# A two-helix minibinder on Sigma-70 region 4

What is the target? It is region 4 of a Sigma-70 factor from Caloramator, the part of a bacterial sigma factor known for recognising the promoter's -35 element. The sequence used may be only one domain of the protein.

Target sequence: MIRDDIFRKTEGMLYRYYNYKKKLGRMKHKIEILEQKRQKLSEDLRNTNIVLKSDLQSITYDKPYIQSNNDNSSQAERELERVITRLEEELKKTIKEKLKLRAKVINIEAEIADIEYAINQMNEEAKKIIEMKYGDGCSLYVIADKLNMGKSTVSRKREEIIEDFAKYFEMKRGTKVGQRWEKNK

What does the binding site look like? It is mostly helical. One stretch supplies R38, L41, S42, L45 and R46; another runs from E77 through L80, E81, I84, E88, L91, K92, I95 and K96 to L99. Loop residues T48, I50 and Y61 add to it. Greasy side chains are therefore flanked by charge: acidic at E77, E81 and E88, basic at R38, R46, K92 and K96.

What is the starting binder? It is a 69-residue minibinder that meets this site with two helices. Helix 1 brings I11, F14, F15 and I18; helix 2 brings I34, I37 and I41, with basic residues R36, K40, R44 and K45 facing the target's acids.

Starting design: SSEKDRRILSIIEFFFEIIKNLREGEQTELKKRIIRILLKIIRRKAGKLSSPQLRRQVMERYAAVAAQQ

Structure prediction before any mutation:
């Protein structure tokens, strides 16, 4: 029988694993949206001939002027500079956000890969039990009903699975445990 | 910092690429205005580079490109 704090930590790892699996899909989709936005901003900057529309009329607004024959030309150039500067700032923000999110995805994928390897060493019954319990949030009563088992049987099997999983990760942090898991390869 | 300088240089290189592409084909007054604005922005960003060597490199390239205006 393992200590209660190790048992609960191990259950936390499994809850966290299934949460991260769900989140990875959404994070990768958001990265895809950010890449589309980056491409659009880059294209808008390359196609800089889009900027001098009817908005020039708002430029001739309220300033008293004394004498200038170049007001529309100067206003158009200032407006173009504002648009280019705004697009560049937004492009920079988009690139930064995308890179931050990619770094988070890479870290999560590394953590999930270790946990997935350990889960894949379990038999199919064990995989179903932990997926229903920690992924789907089912009670032991619901799991027992769906698997045609007694609740006490499901409870015992869950404890055995958590104990085996805890030994794998304790041994991964300590020495010598990789040999016992490697025999299944 | 060197990471800040790298980010600034990445943007500067992107704007030089746009200028190069705009100079292909017929030169209109609009293209000339856009190139002038991009050069102005490049000069401003070069001033934010912390490395004097990088500033010199960018400003030498800036001067060569600006002379073609």
């Amino acid at each position: 029988m393992i200590r209660d704090d190790i048992f609960r930590k191990t259950e936390g790892m499994l809850y966290r694993y299934y949460n991260y699996k769900k989140k990875l899909g959404r994070m990768k989709h958001k990265i895809e949206i950010l890449e589309q936005k980056r491409q659009k901003l880059s294209e808008d900057l390359r196609n800089t001939n889009i900027v001098l529309k009817s908005d020039l009329q708002s430029i001739t607004y309220d300033k008293p002027y004394i004498q200038s024959n170049n007001d529309n030309s100067s206003q158009a150039e200032r407006e173009l500079e504002r648009v280019i500067t705004r697009l560049e700032e937004e492009l920079k923000k988009t690139i930064k956000e995308k890179l931050k999110l990619r770094a988070k995805v890479i870290n999560i994928e590394a953590e999930i890969a270790d946990i997935e390897y350990a889960i894949n060493q379990m038999n199919e019954e064990a995989k179903k039990i932990i997926e229903m319990k920690y992924g789907d949030g089912c009670s032991l009563y619901v799991i027992a009903d769906k698997l045609n088992m007694g609740k006490s049987t499901v409870s015992r099997k869950r404890e055995e699975i958590i104990e085996d999983f805890a030994k794998y990760f304790e041994m991964k942090r300590g020495t010598k445990v990789g040999q016992r898991w490697e025999k299944n390869k | 910092s060197s990471e800040k300088d790298r980010r600034i240089l990445s943007i500067i290189e992107f704007f030089f690429e746009i200028i190069k592409n705009l100079r292909e084909g017929e030169q209109t007054e609009l293209k000339k205005r856009i190139i002038r604005i991009l050069l102005k922005i490049i000069r401003r960003k070069a001033g934010k580079l912390s490395s004097p060597q990088l500033r010199r490199q960018v400003m030498e390239r800036y001067a060569a490109v600006a002379a073609q205006q």

How are variants judged? Each is compared with the working design, the best one so far. Structures and binding outcomes alike are computed from models of the complex, and nothing here has been measured.

## K45->F

Does K45->F undermine what the working design already does well against the target? Yes, it is predicted to undermine it badly, so K45 stays. In helix 2, K45 packs against target E88 and forms a salt bridge with it, though it also sits near the like-charged K92. The model gives F45 no reliable placement, so its contacts can't be read. A likely reason for the drop is that phenylalanine cannot answer the charge on E88.

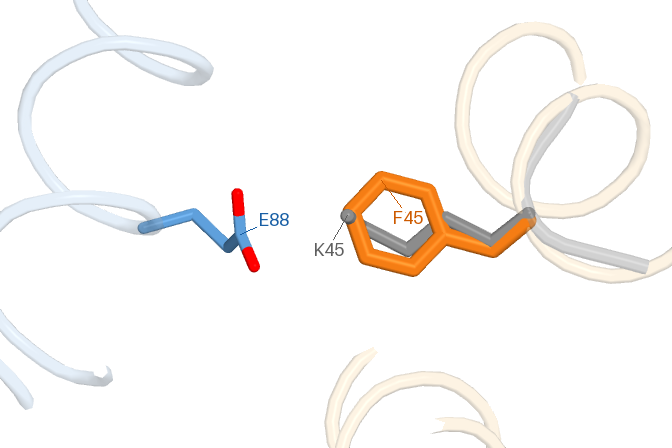
Close-up of K45->F laid onto the earlier design's pose, with the old side chain in gray, the new one in orange and target residue E88 in blue. Throughout, dashed lines are the polar contacts of just the one model drawn; the description keeps to bonds found in a majority of the models.

## R33->M

What's the predicted binding outcome of R33->M? A large improvement, and M33 joins the working design. R33, in helix 2, hydrogen-bonds to target S73. M33 gives that up and packs on E77 and L80 instead. Elsewhere, R7 now packs on K96, while I34 loses its contact with T48. The gain probably reflects a flexible, greasy side chain suiting the surface around L80 better than a charged one.

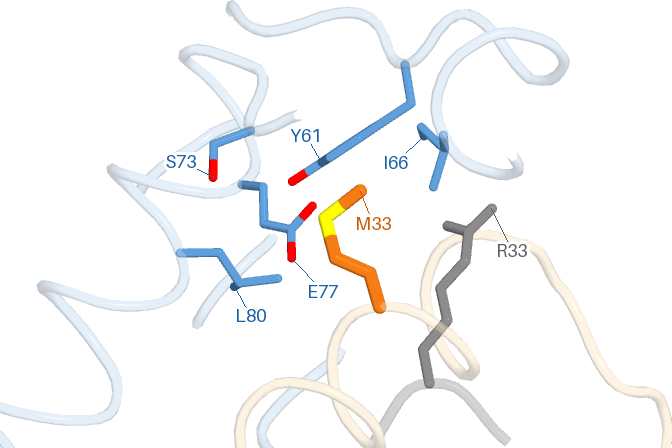
Close-up of R33->M, with target residues Y61, I66, S73, E77 and L80.

## I34->V

Could I34->V weaken the interaction with the target? Unlikely; binding is predicted to stay about the same, and the working design keeps I34. This helix 2 residue makes only slight contact with target L80 and I84, and V34 packs on Y61 instead. Both side chains are greasy and differ by one carbon, which may be why so little changes.

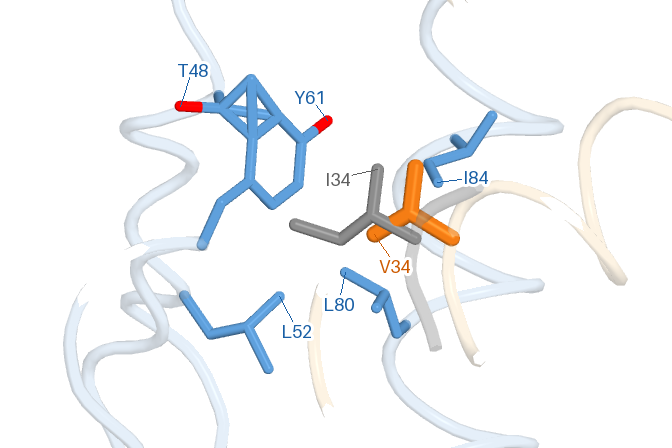
Close-up of I34->V, with target residues T48, L52, Y61, L80 and I84.

## I18->V

Tag the I18->V variant with one of: better, worse, tie. Worse, by prediction, so I18 is retained. From helix 1, I18 packs on target L45 and R46; the shorter V18 only grazes them. I34 regains T48, but R7 loses its packing on K96. The simplest inference is that valine is too small to fill the space isoleucine occupies here.

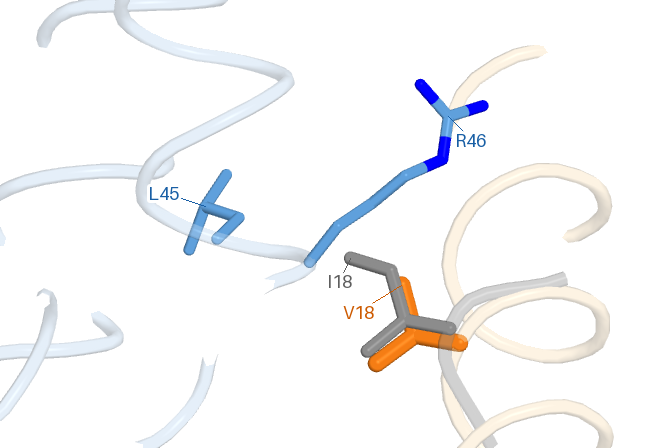
Close-up of I18->V, with target residues L45 and R46.

## I11->K

Categorise I11->K: affinity-enhancing, affinity-reducing, or affinity-neutral. Affinity-reducing, and strongly so in the prediction; I11 remains. In helix 1, I11 packs against target K92. K11 forms a salt bridge with E88, yet that new contact doesn't rescue the variant. The binder also settles in a different pose, so the loss can't be pinned on one contact. Swapping a greasy side chain for a charged one is a plausible cause.

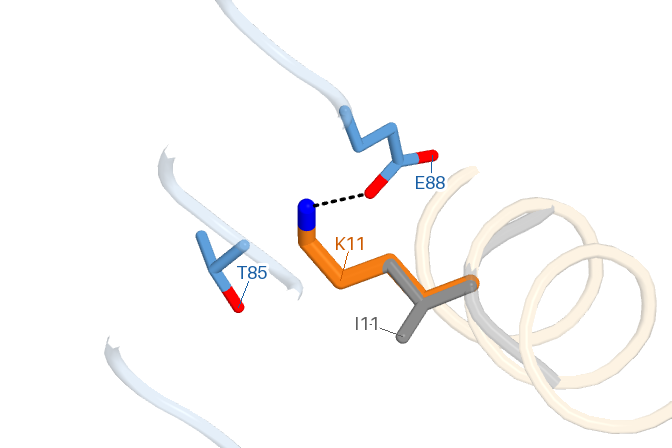
Close-up of I11->K, with the old binder laid onto the new pose and target residues T85 and E88.

## K45->Y

Is K45->Y something I'd regret ordering, binding-wise? No, it is predicted to improve binding, and Y45 enters the working design beside M33. K45 had a salt bridge to target E88. Y45 keeps the packing on E88 and replaces the salt bridge with a hydrogen bond, while removing a positive charge from beside K92.

Other contacts move too: I34 packs on T48 and R44 pairs with E88 rather than E81, but E17 loses its salt bridge with R46. Tyrosine's hydroxyl may explain why it succeeds where phenylalanine fell far short, although F45 was tried before M33 was present.

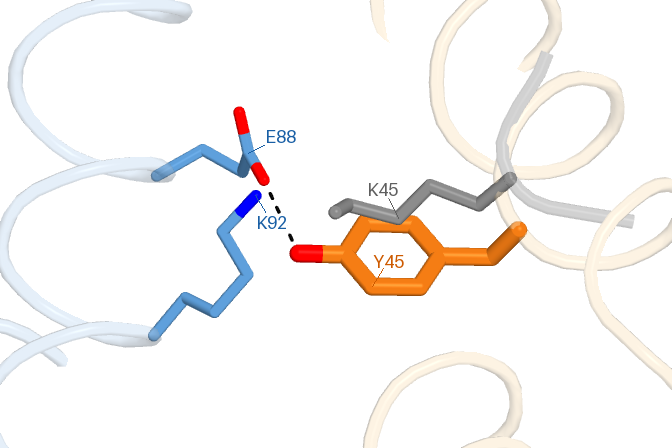
Close-up of K45->Y, with target residues E88 and K92.

## R7->F

Does R7->F undermine what the working design already does well against the target? No, it is predicted to keep pace, and R7 stays in place. Near the start of helix 1, R7 packs on target L99. F7 spreads over K92, I95, K96 and L99, a visibly broader set of contacts that brings no predicted gain. The contacts alone don't explain why.

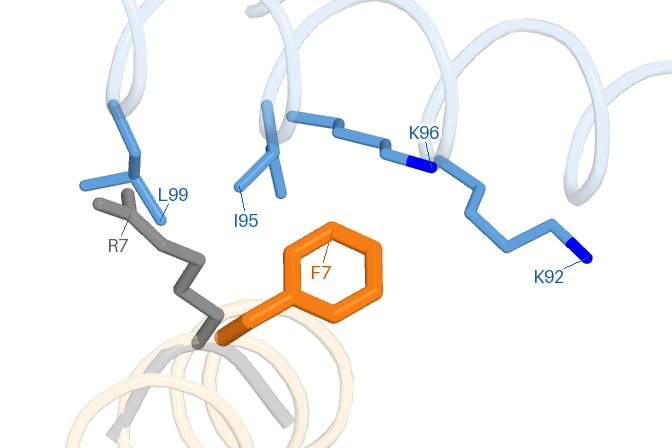
Close-up of R7->F, with the old binder laid onto the new pose and target residues K92, I95, K96 and L99.

## F14->Y

What's the predicted binding outcome of F14->Y? A large reduction, so the working design holds on to F14. This helix 1 residue packs on target S42, L45, R46 and L91. Y14 gains a hydrogen bond to the backbone of R38 and still packs on S42 and L91, but it loses L45 and R46. The added hydroxyl is probably a poor fit for a largely greasy contact, and the new hydrogen bond doesn't make up for it.

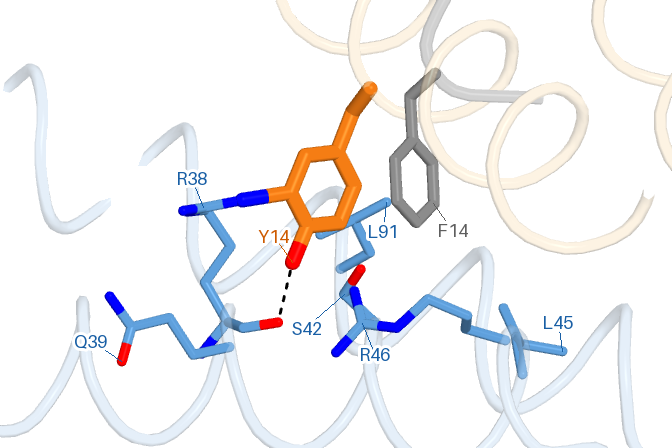
Close-up of F14->Y, with target residues R38, Q39, S42, L45, R46 and L91.

## F15->Y

Could F15->Y weaken the interaction with the target? Unlikely; the prediction is that it stays similar, and F15 is kept. F15 sits next to F14 in helix 1 and packs on target L45 and E88. Y15 keeps E88 and drops L45. Because the aromatic ring is preserved, the same hydroxyl that accompanies a large loss at position 14 seems tolerable here.

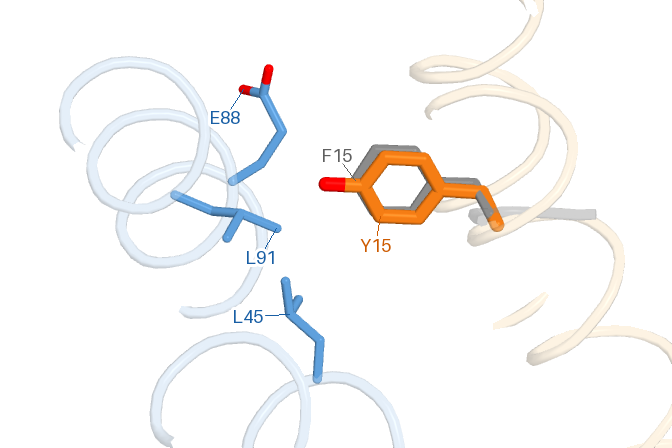
Close-up of F15->Y, with target residues L45, E88 and L91.

## L30->T

Tag the L30->T variant with one of: better, worse, tie. Tie, as predicted, and L30 remains. L30, in helix 2, packs on target N49, K53 and L56. The smaller, more polar T30 loses all three and makes only a faint contact with L80. Since so much contact vanishes at no predicted cost, L30 probably contributes little to binding.

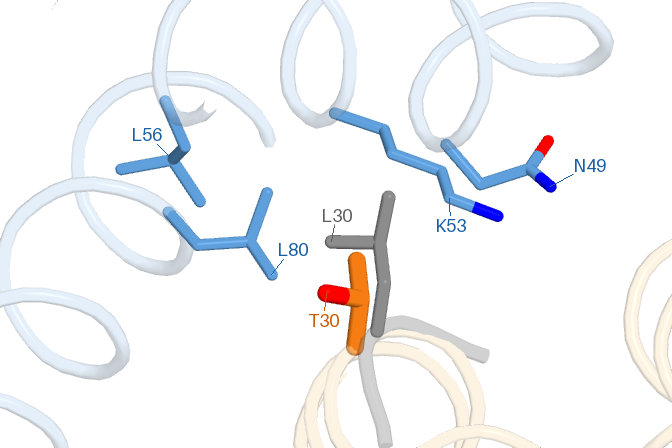
Close-up of L30->T, with target residues N49, K53, L56 and L80.

## F15->M

Categorise F15->M: affinity-enhancing, affinity-reducing, or affinity-neutral. Affinity-reducing, according to the prediction, so F15 stays. Its packing on target L45 and E88 gives way to M15 packing on I84, and the whole binder shifts to a different pose. Methionine is greasy but has no ring, which may be what this position misses; the shifted pose makes that reading tentative.

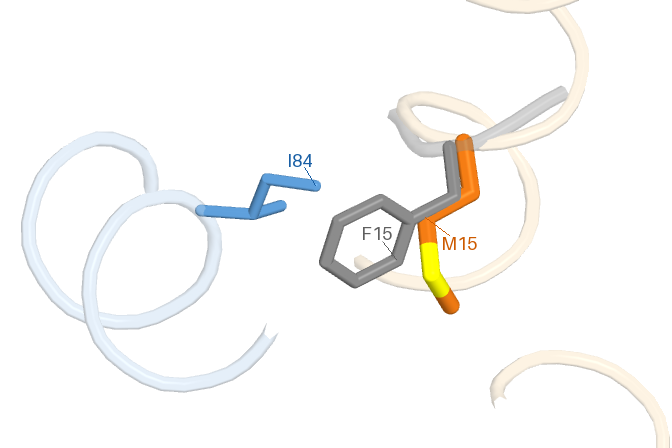
Close-up of F15->M, with the old binder laid onto the new pose and target residue I84.

## I41->K

Is I41->K something I'd regret ordering, binding-wise? Probably; binding is predicted to get worse, and I41 is retained. I41, in helix 2, packs on target E88. K41 looks busier: it packs on I84 and E88, hydrogen-bonds to T85 and forms a salt bridge with E88. However, R44 loses its own salt bridge with E88. The new lysine may simply take over a partner that R44 already served, at the expense of a greasy side chain.

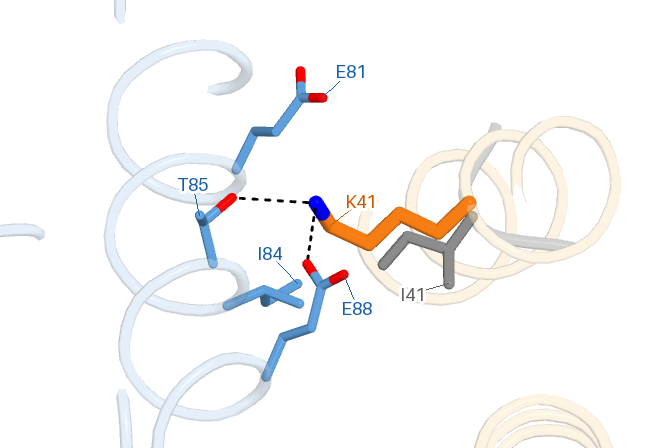
Close-up of I41->K, with target residues E81, I84, T85 and E88.

## R36->H

Does R36->H undermine what the working design already does well against the target? Yes, it is predicted to do so severely, and R36 stays. From helix 2, R36 forms a salt bridge with target E77. H36 has no dependable modelled position, so no replacement contact can be described. Histidine is shorter and usually carries little positive charge at neutral pH, which makes it a doubtful partner for E77.

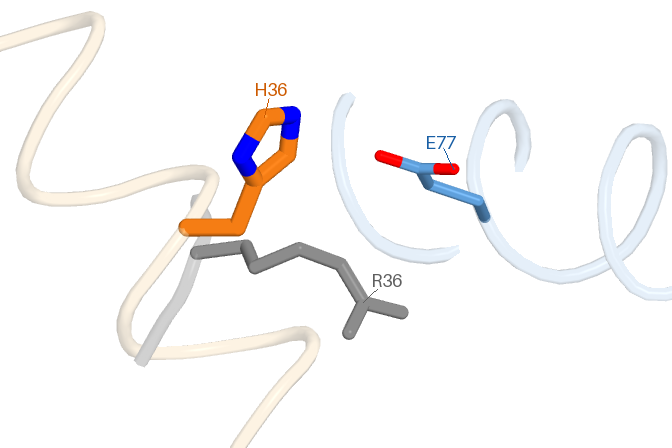
Close-up of R36->H, with target residue E77.

## M33->Y

What's the predicted binding outcome of M33->Y? A large reduction, so the working design keeps the methionine it gained earlier. M33 packs on target E77. With Y33 the model no longer settles on a trustworthy pose, which leaves the new contacts unknown. Tyrosine is bulkier and more rigid than methionine, and that may be too much for this spot.

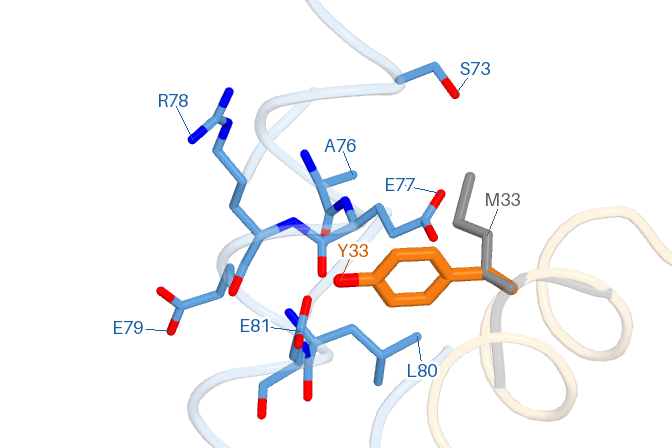
Close-up of M33->Y laid onto the earlier design's pose, with target residues S73, A76, E77, R78, E79, L80 and E81.

## F15->L

Could F15->L weaken the interaction with the target? Yes, it likely weakens it, by prediction, and F15 remains. F15 packs on target L45 and E88, whereas L15 holds no steady contact with the target at all. R44 also switches its salt bridge from E88 back to E81. Leucine, like methionine, is greasy but ringless, and both do worse here, while tyrosine, which keeps the ring, holds level.

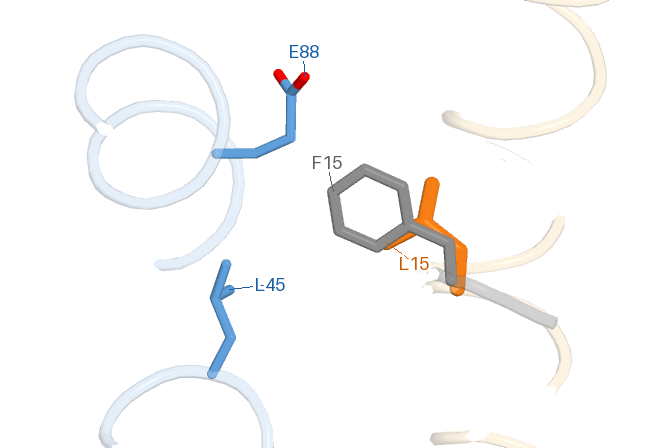
Close-up of F15->L, with target residues L45 and E88.

## I18->L

Tag the I18->L variant with one of: better, worse, tie. Worse, and by a wide margin in the prediction, so I18 stays. I18 packs on target L45 and R46. L18 keeps L45, picks up S42 and loses R46. Leucine is as large and as greasy as isoleucine but branches differently, so shape probably matters here as well as size.

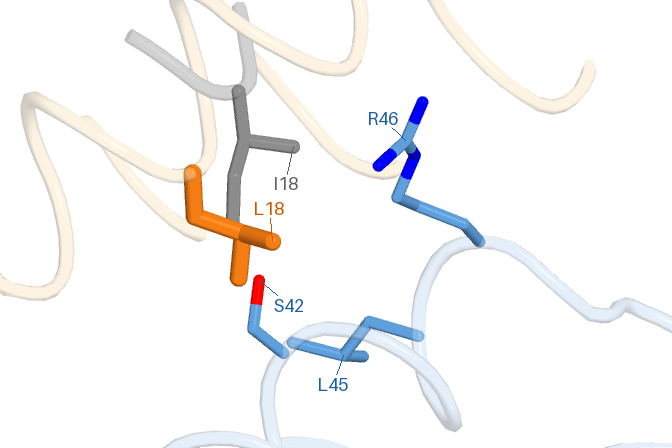
Close-up of I18->L, with target residues S42, L45 and R46.

## I34->Q

Categorise I34->Q: affinity-enhancing, affinity-reducing, or affinity-neutral. Affinity-neutral, on the model's prediction, and I34 is left as it is. I34 packs on target T48, N49, L80 and I84. Q34 keeps only L80 but gains a hydrogen bond to the backbone of L45. That polar contact may offset the lost packing, and with valine also level, the position looks tolerant.

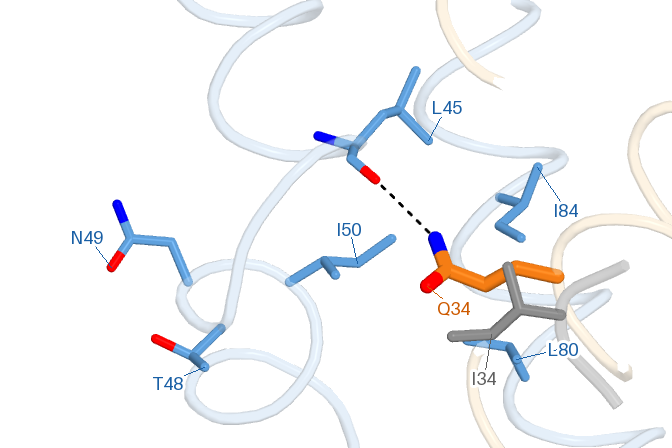
Close-up of I34->Q, with target residues L45, T48, N49, I50, L80 and I84.

## R7->E

Is R7->E something I'd regret ordering, binding-wise? No, it is predicted to improve binding, and E7 enters the working design. R7 packs on target L99; E7 packs on K96 instead. An acidic side chain plausibly suits a stretch that carries K92 and K96 better than a basic one does, though the model shows packing there and no salt bridge. F7, which removes the positive charge without adding a negative one, only held level.

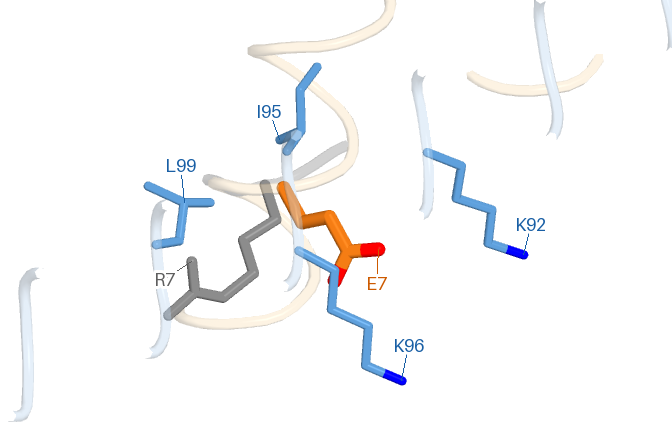
Close-up of R7->E, with the old binder laid onto the new pose and target residues K92, I95, K96 and L99.

## The overall best

Which design comes out on top? The one carrying R7->E + R33->M + K45->Y, predicted to bind far better than the start, with a confidently modelled interface.

Final design: SSEKDREILSIIEFFFEIIKNLREGEQTELKKMIIRILLKIIRRYAGKLSSPQLRRQVMERYAAVAAQQ

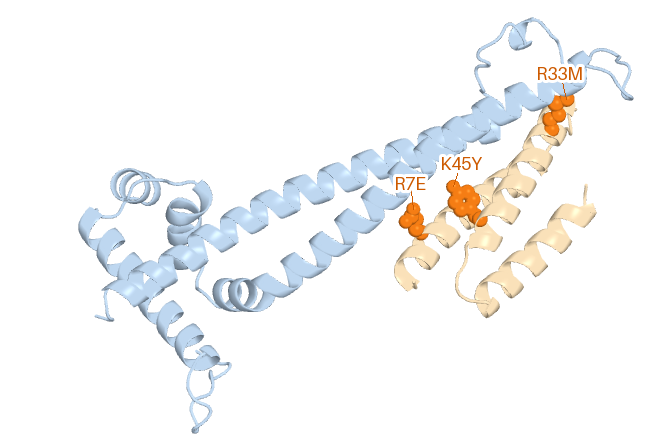
The whole final complex, with the target in pale blue, the binder in pale orange and the side chains that differ from the start as orange spheres.

## What this target wants from a binder

Which positions carry the interface? In helix 1, the predictions favor keeping F14 over S42 and L91, and I18 against L45 and R46. Tyrosine at 14 and both valine and leucine at 18 lose ground. Position 15 wants an aromatic ring, phenylalanine or tyrosine. I11 is best left greasy, though lysine there also changed the pose.

What does helix 2 need? Methionine at 33, near E77 and L80, is favored over both arginine and tyrosine. R36 should stay to pair with E77, at least in preference to histidine, and I41 should stay greasy. Tyrosine at 45 suits E88, where it can both pack and hydrogen-bond.

Where is there freedom? Positions 30 and 34 tolerate the changes tried. Position 7 accepts phenylalanine, but glutamate, facing the basic K92 and K96, is favored.

What should be avoided? Lysine in place of the greasy residues at 11 or 41, even when it wins a salt bridge with E88, and a hydroxyl at 14 despite its new hydrogen bond. An added contact is not a gain if it costs a fit that already works.